# A nanobody against a head decoration protein

The surface covered by this nanobody, on a head decoration protein from Eubacteriales, is mostly loop. Two loop segments offer small side chains and exposed backbone groups, with acidic residues nearby.

Target sequence: MSKRLDENLGTVGYDGLIVTNEPVADVVTVTLAASQGVLARGTVITGTAGGEMSAAAAALAATKAVYILADETDTGTGAAVTATAYRTGHFARNKLSTDGSYTLVAADEEIMRNAGILLSDALDY

Starting nanobody: QVQLVESGGGLVQAGGSLRLSCAASGRTSRTAAMGWFRQAQGKEREFVATIFFFSRSTYYTNSVKGRFTISRDDATNTVYLQMNSLKPEDTAIYYCAAAERNYKDKPDDEDVYDYWGQGTQVTVSS

Folding the sequences together gives this model.
């Protein structure tokens, strides 16, 4: 077993955001708009493809990109910041966040599924 | 690291209006939302209203919708609660609260808020 695999499993598994490793939680770099406060890991972020992403605050649009924020990120003030996000993967529904005011509904989950983001309920042990 | 100071409370007759202010100071660059809670004598503290800074979305408890308006002055880091058509049941200590993170809980959950003011008394007489 490689060091790379051990490090990944030990780091990611403790918070329960990723439910399984299928589909792969594929990471990319995204740009976040400034002045959103501190966005938690697991925040659903959306925006025009290639543009600045913001935490979902309303129903998702099928024409916009959607990602799951991989790391807690302080968005600061002024300039947009770069962050790591998952563009695909299988995530626990109850570990996702929006901007704090919006609750995802079934229509949003279908847009996410079409983008390669699958959701299920977390296991309670 | 964030200090919140409420003002504008007082005594008012039913049907009247008050405007509460909450001035935020200190390290406010991380603040994502600010809101108001209230506690009447002998009752648990309850949610009133919140404004989210980036989206400008507002959220109100049902009993104040249409009567209260939350707003923010970005230049002074001050959040206001305009309270119109006041009723005796609005009598309470009003607390300002601020949140730094987009927590998973709803804005009406006290645990979402990281900083709290000392409160200002609003008394509505019949």
């Amino acid at each position: 077993m490689s060091k790379r695999l051990d490090e990944n499993l030990g780091t990611v598994g403790y918070d329960g955001l990723i439910v399984t490793n299928e589909p792969v939680a594929d990471v990319v770099t995204v740009t976040l708009a400034a002045s959103q406060g501190v966005l938690a890991r697991g925040t659903v972020i959306t925006g025009t493809a290639g543009g600045e992403m913001s935490a979902a605050a309303a129903a998702l649009a099928a024409t916009k990109a959607v990602y799951i924020l991989a790391d807690e990120t302080d968005t600061g003030t002024g300039a947009a910041v770069t962050a790591t996000a998952y563009r695909t993967g299988h995530f626990a529904r109850n570990k996702l966040s929006t901007d704090g005011s919006y609750t995802l509904v079934a229509a949003d989950e279908e847009i996410m599924r079409n983008a390669g983001i699958l959701l299920s309920d977390a296991l309670d042990y | 690291q964030v200090q919140l100071v409420e003002s504008g409370g007082g005594l008012v007759q039913a049907g009247g209006s008050l405007r509460l202010s909450c001035a935020a100071s200190g390290r406010t660059s991380r603040t994502a939302a600010m809101g108001w809670f209230r506690q009447a004598q002998g009752k648990e503290r309850e949610f009133v209203a919140t404004i989210f800074f980036f989206s400008r979305s507002t959220y109100y408890t049902n009993s104040v919708k249409g009567r209260f308006t939350i707003s923010r002055d970005d230049a002074t880091n001050t959040v206001y609660l305009q309270m119109n058509s006041l009723k005796p049941e609005d009598t309470a200590i009003y607390y300002c609260a601020a949140a730094e993170r987009n927590y998973k809980d709803k804005p009406d959950d006290e645990d979402v808020y990281d900083y709290w003011g000392q409160g200002t008394q609003v008394t509505v007489s019949s």

All structures and binding changes here are computational predictions, not observations. Numbering runs sequentially along each chain and follows no antibody scheme.

In the starting binder, CDR2 lays F52 against target D99–S101 and F54 against target A33, S35, Q36 and S54. CDR3 pairs its backbone with that of target V38. Binder R30 and R101 form salt bridges with target D74 and E72, respectively. Each trial makes substitutions in the template, the best nanobody so far, and is compared with it.

## Trial 1: F52→N

The predicted effect of F52→N is strongly negative. The template's phenyl ring rests on target D99, G100 and S101, whereas the variant cannot be placed reliably. A small polar amide probably cannot replace a broad nonpolar face against this loop.

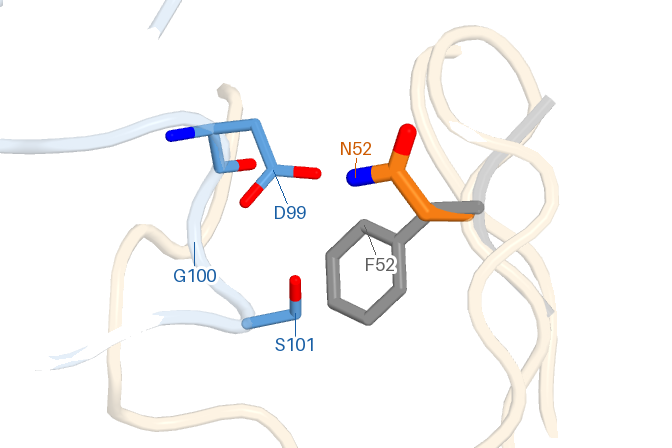
F52→N overlaid on the template's pose, with the old side chain in gray, the new one in orange, and target D99, G100 and S101 in blue. Each close-up shows one of several predicted models, with close polar atoms joined by dashes; the text goes by what most predictions agree on, which may be fewer bonds.

## Trial 2: F52→Y and F54→Y

Together, F52→Y and F54→Y are expected to reduce affinity greatly. Each original ring covers one of the target's two main loop segments, and adding a hydroxyl to both leaves the binding geometry uncertain. A hydroxyl needs room and a polar partner, but this trial cannot show which position is responsible.

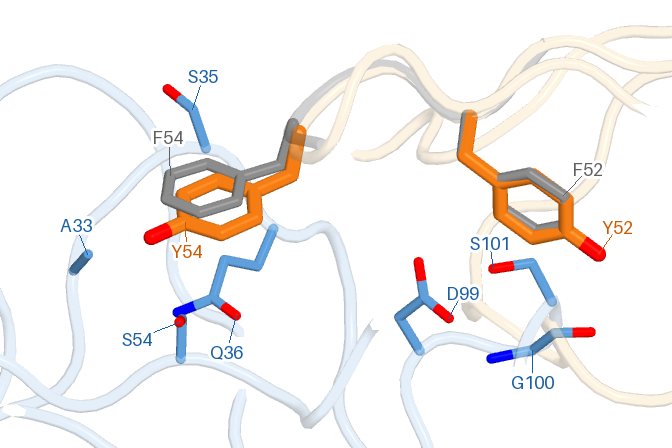
F52→Y and F54→Y overlaid on the template's pose, with target A33, S35, Q36, S54 and D99–S101.

## Trial 3: F54→P

F54→P is predicted to destabilize the complex severely. It removes the ring that covers target A33, S35, Q36 and S54, and no dependable arrangement emerges. Proline offers much less surface and may also distort CDR2.

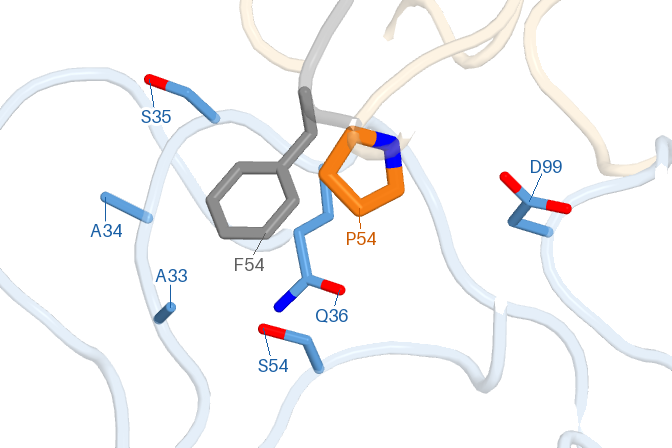
F54→P beside target A33–Q36, S54 and D99.

## Trial 4: N102→Q

With N102→Q, the nanobody is predicted to bind far more weakly. In CDR3, N102 pairs backbone to backbone with target V38 and lies against target L39 and D99. It also hydrogen bonds to target T43 and the backbone of target A40 and T98. The variant's contacts are uncertain, but one extra methylene plausibly pushes the amide out of register with these partners.

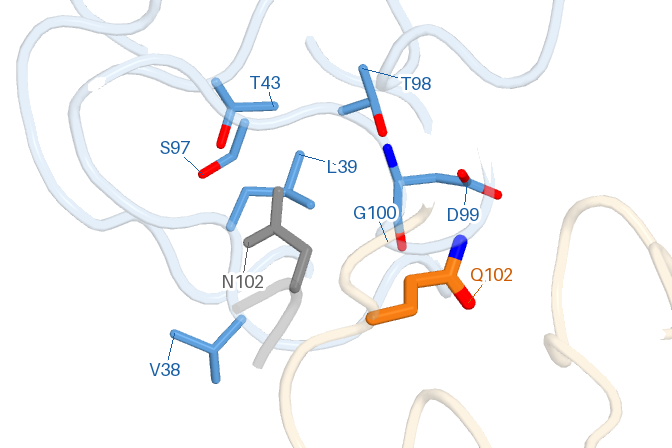
N102→Q overlaid on the template's pose, among target V38, L39, T43 and S97–G100.

## Trial 5: F52→I

The F52→I variant is inferior by the score. The ring over target D99–S101 is gone, and the model does not settle on a binding mode. Isoleucine is nonpolar but branched, which suggests that shape matters here as well as hydrophobicity.

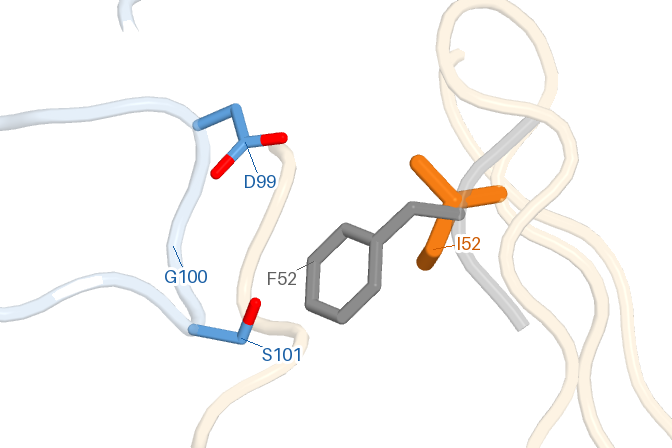
F52→I next to target D99, G100 and S101.

## Trial 6: R101→L

R101→L is expected to reduce affinity sharply. This CDR3 arginine leans on target V38 and forms a salt bridge with target E72. Leucine's placement is unresolved, but it lacks both the charge and the reach for that ion pair, a likely reason for the loss.

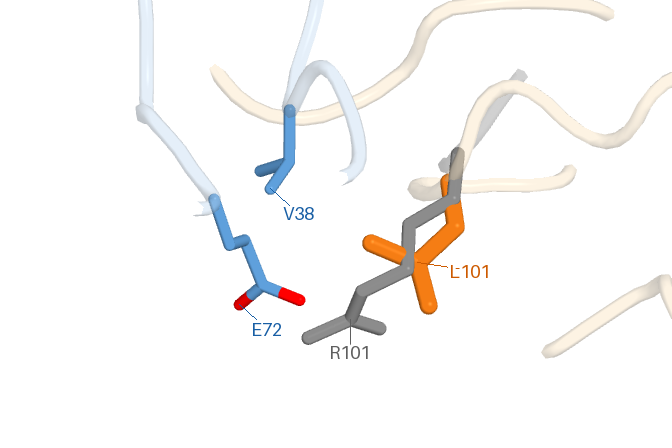
R101→L with target V38 and E72.

## Trial 7: N102→Y

For N102→Y, the predicted effect is heavily negative. The hydrogen bond network with target A40, T43 and T98 gives way to an ill-defined interface. As with glutamine, the side chain may be too large for the site. The starting design remains the template.

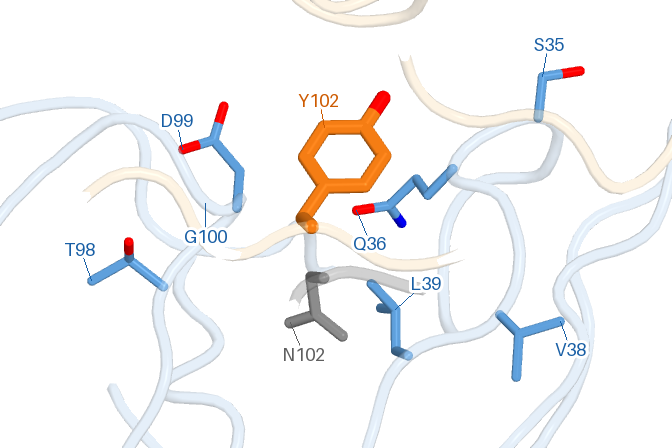
N102→Y overlaid on the template's pose, near target S35, Q36, V38, L39 and T98–G100.

## Trial 8: A32→H and F54→Y

The combination of A32→H and F54→Y is expected to enhance affinity. In CDR1, alanine only grazes target Q36 and G37, while the longer, polar histidine hydrogen bonds to the backbone of target D99. Binder Y54 keeps the ring's contacts with target A33, Q36 and S54, though not S35.

Elsewhere, binder N102 trades its backbone bond with target V38 for one with target S97. Binder R101 and D105 also settle against target E72 and Y102, respectively. The histidine bond is a plausible explanation, but neither substitution is tested alone. Both enter the template.

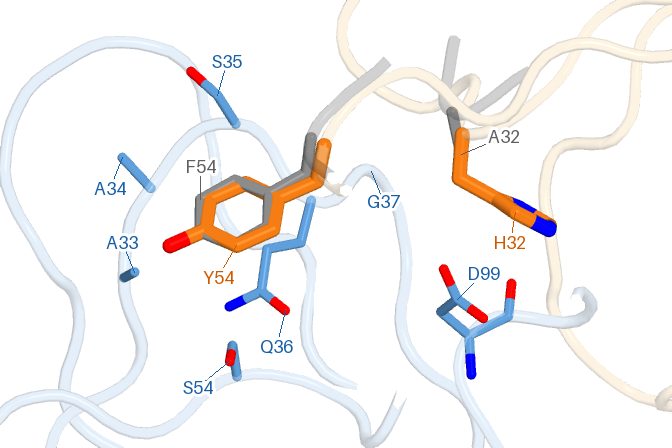
A32→H and F54→Y with target A33–G37, S54 and D99.

## Trial 9: T31→Q

T31→Q is predicted to stabilize the complex substantially. Threonine only brushes target G37, and glutamine only brushes target S35–G37, so direct contacts do not explain the gain.

The effect may be indirect. Binder H32 adds a hydrogen bond to the backbone of target Q36 and packs against target D99. Binder N102 returns its backbone bond from target S97 to V38, while binder D105 leaves target Y102. Q31 is carried forward.

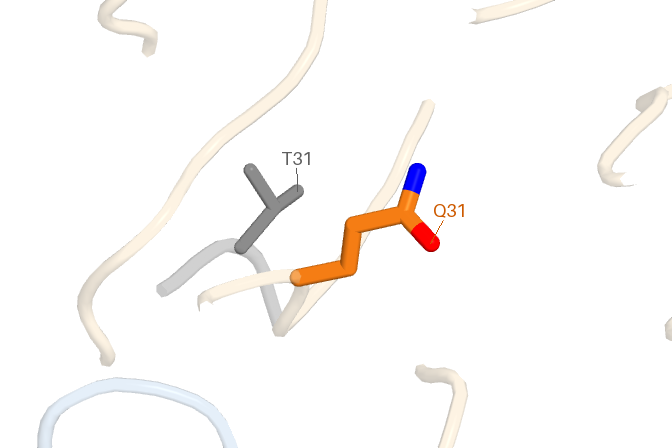
T31→Q, with no target residue near enough to be drawn.

## Trial 10: S57→D and N102→D

A nanobody carrying S57→D and N102→D is predicted to bind much more weakly. In the template, binder S57 hydrogen bonds to target S101 and binder N102 holds its polar network, but the variant has no trustworthy placement. Aspartate's side chain cannot donate hydrogen bonds as asparagine's does, and added negative charge may be repelled by target D99. The two contributions cannot be separated.

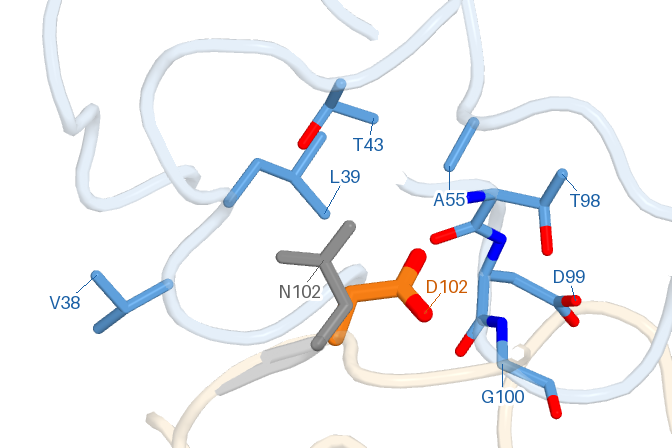
N102→D overlaid on the template's pose, among target V38, L39, T43, A55 and T98–G100.

## Trial 11: F52→Y

Made alone, F52→Y has a negative predicted effect. Tyrosine still covers target D99–S101 and adds a hydrogen bond to the backbone of target G100. However, binder R30 moves from target V38 to S35 and loses its salt bridge with target D74, as binder E100 comes to rest on target V38. The new bond may not repay that rearrangement or the cost of stripping water from the hydroxyl.

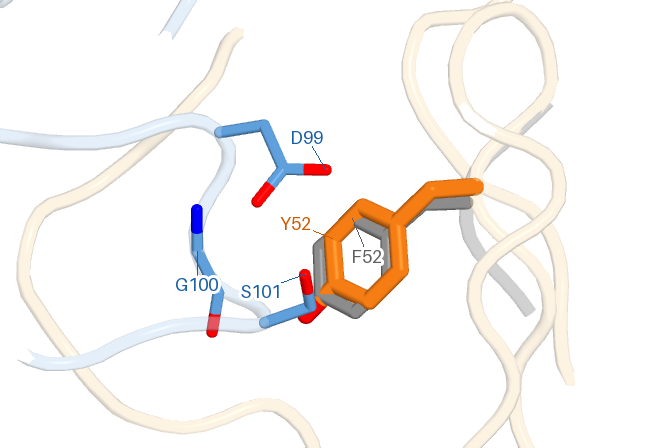
F52→Y against target D99, G100 and S101.

## Trial 12: Y54→M

By the score, Y54→M is far inferior. Tyrosine spans target A33, Q36 and S54, of which methionine reaches only Q36. Binder S55 and Y59 gain hydrogen bonds to target S101, but binder N102 loses its backbone bond with target V38, and binder K104 parts from target K95. Taken with the proline result, this suggests that the patch needs a broad aromatic ring.

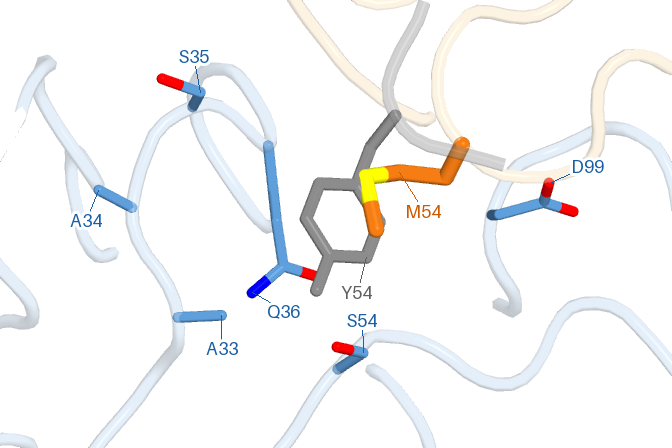
Y54→M beside target A33–Q36, S54 and D99.

## Trial 13: Y59→L

The Y59→L variant is predicted to bind more tightly. This CDR2 tyrosine has no consistent contact with the target, whereas leucine sits against target S101. Binder P107 also meets target G100, although binder K104 loses touch with target K95. The smaller side chain may let the nanobody fit more closely around the loop. L59 joins the template.

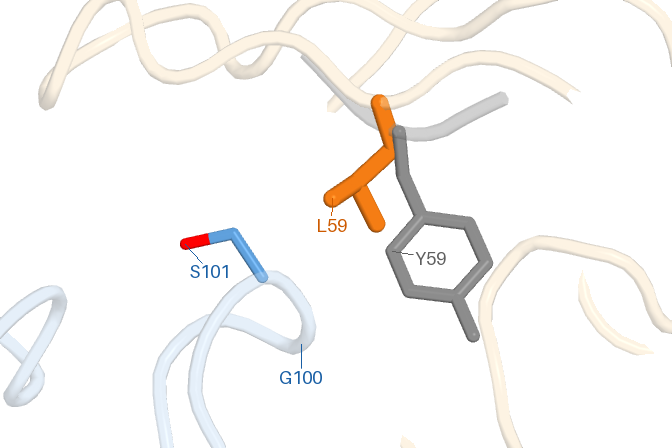
Y59→L with target G100 and S101.

## Trial 14: F52→M

F52→M is predicted to destabilize the complex. Methionine touches target D99, G100 and S101 just as phenylalanine does, so the contacts leave the result unexplained. A flexible chain may cover this loop less effectively than a rigid ring.

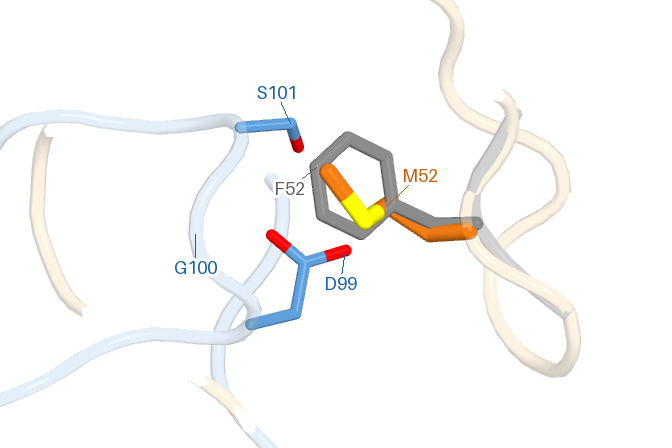
F52→M alongside target D99, G100 and S101.

## Trial 15: E100→W

E100→W is expected to reduce affinity. Both residues make the same backbone hydrogen bond with target V38, and the indole adds no contact. Binder R30 shifts from target V38 to S35, breaking its salt bridge with target D74, and binder L59 loses target S101. Added bulk or lost charge may unsettle the binder's loops.

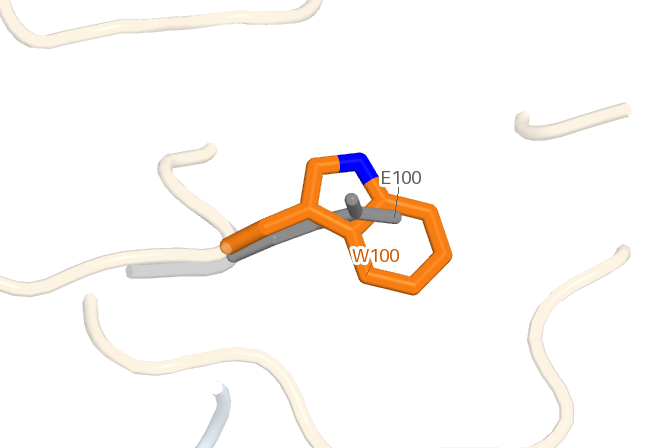
E100→W, with no target residue close enough to be shown.

## The final design

The best design is the template from trial 13, carrying T31→Q, A32→H, F54→Y and Y59→L. It is predicted to bind far more tightly than the starting nanobody, and its interface is modelled with confidence.

Final sequence: QVQLVESGGGLVQAGGSLRLSCAASGRTSRQHAMGWFRQAQGKEREFVATIFFYSRSTLYTNSVKGRFTISRDDATNTVYLQMNSLKPEDTAIYYCAAAERNYKDKPDDEDVYDYWGQGTQVTVSS

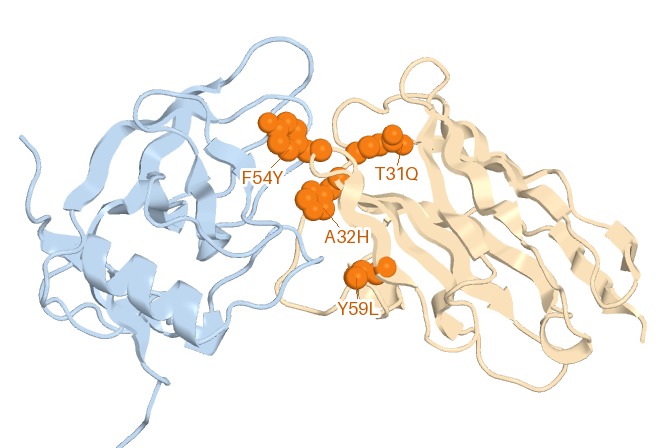
The whole final complex, with the target in pale blue, the binder in pale orange, and side chains that differ from the start as orange spheres.

## What this target wants from a binder

The predictions favor aromatic rings in CDR2. At binder position 52, phenylalanine outperforms asparagine, isoleucine, tyrosine and methionine over target D99–S101. At binder position 54, phenylalanine or tyrosine covers target A33, Q36 and S54, while proline and methionine fare poorly.

In CDR3, they favor asparagine at 102, whose short amide appears matched to its polar partners, and arginine at 101, facing target E72. Around this core, they favor binder Q31, a compact nonpolar L59 against target S101, and binder H32 bonding to the target backbone, though the histidine is only introduced together with binder Y54.

The changes to avoid are enlarging binder N102, removing either CDR2 ring, replacing binder R101 with a shorter nonpolar residue, and placing tryptophan at binder position 100. New acidic side chains near target D99 are also suspect, as are substitutions that draw binder R30 away from target D74.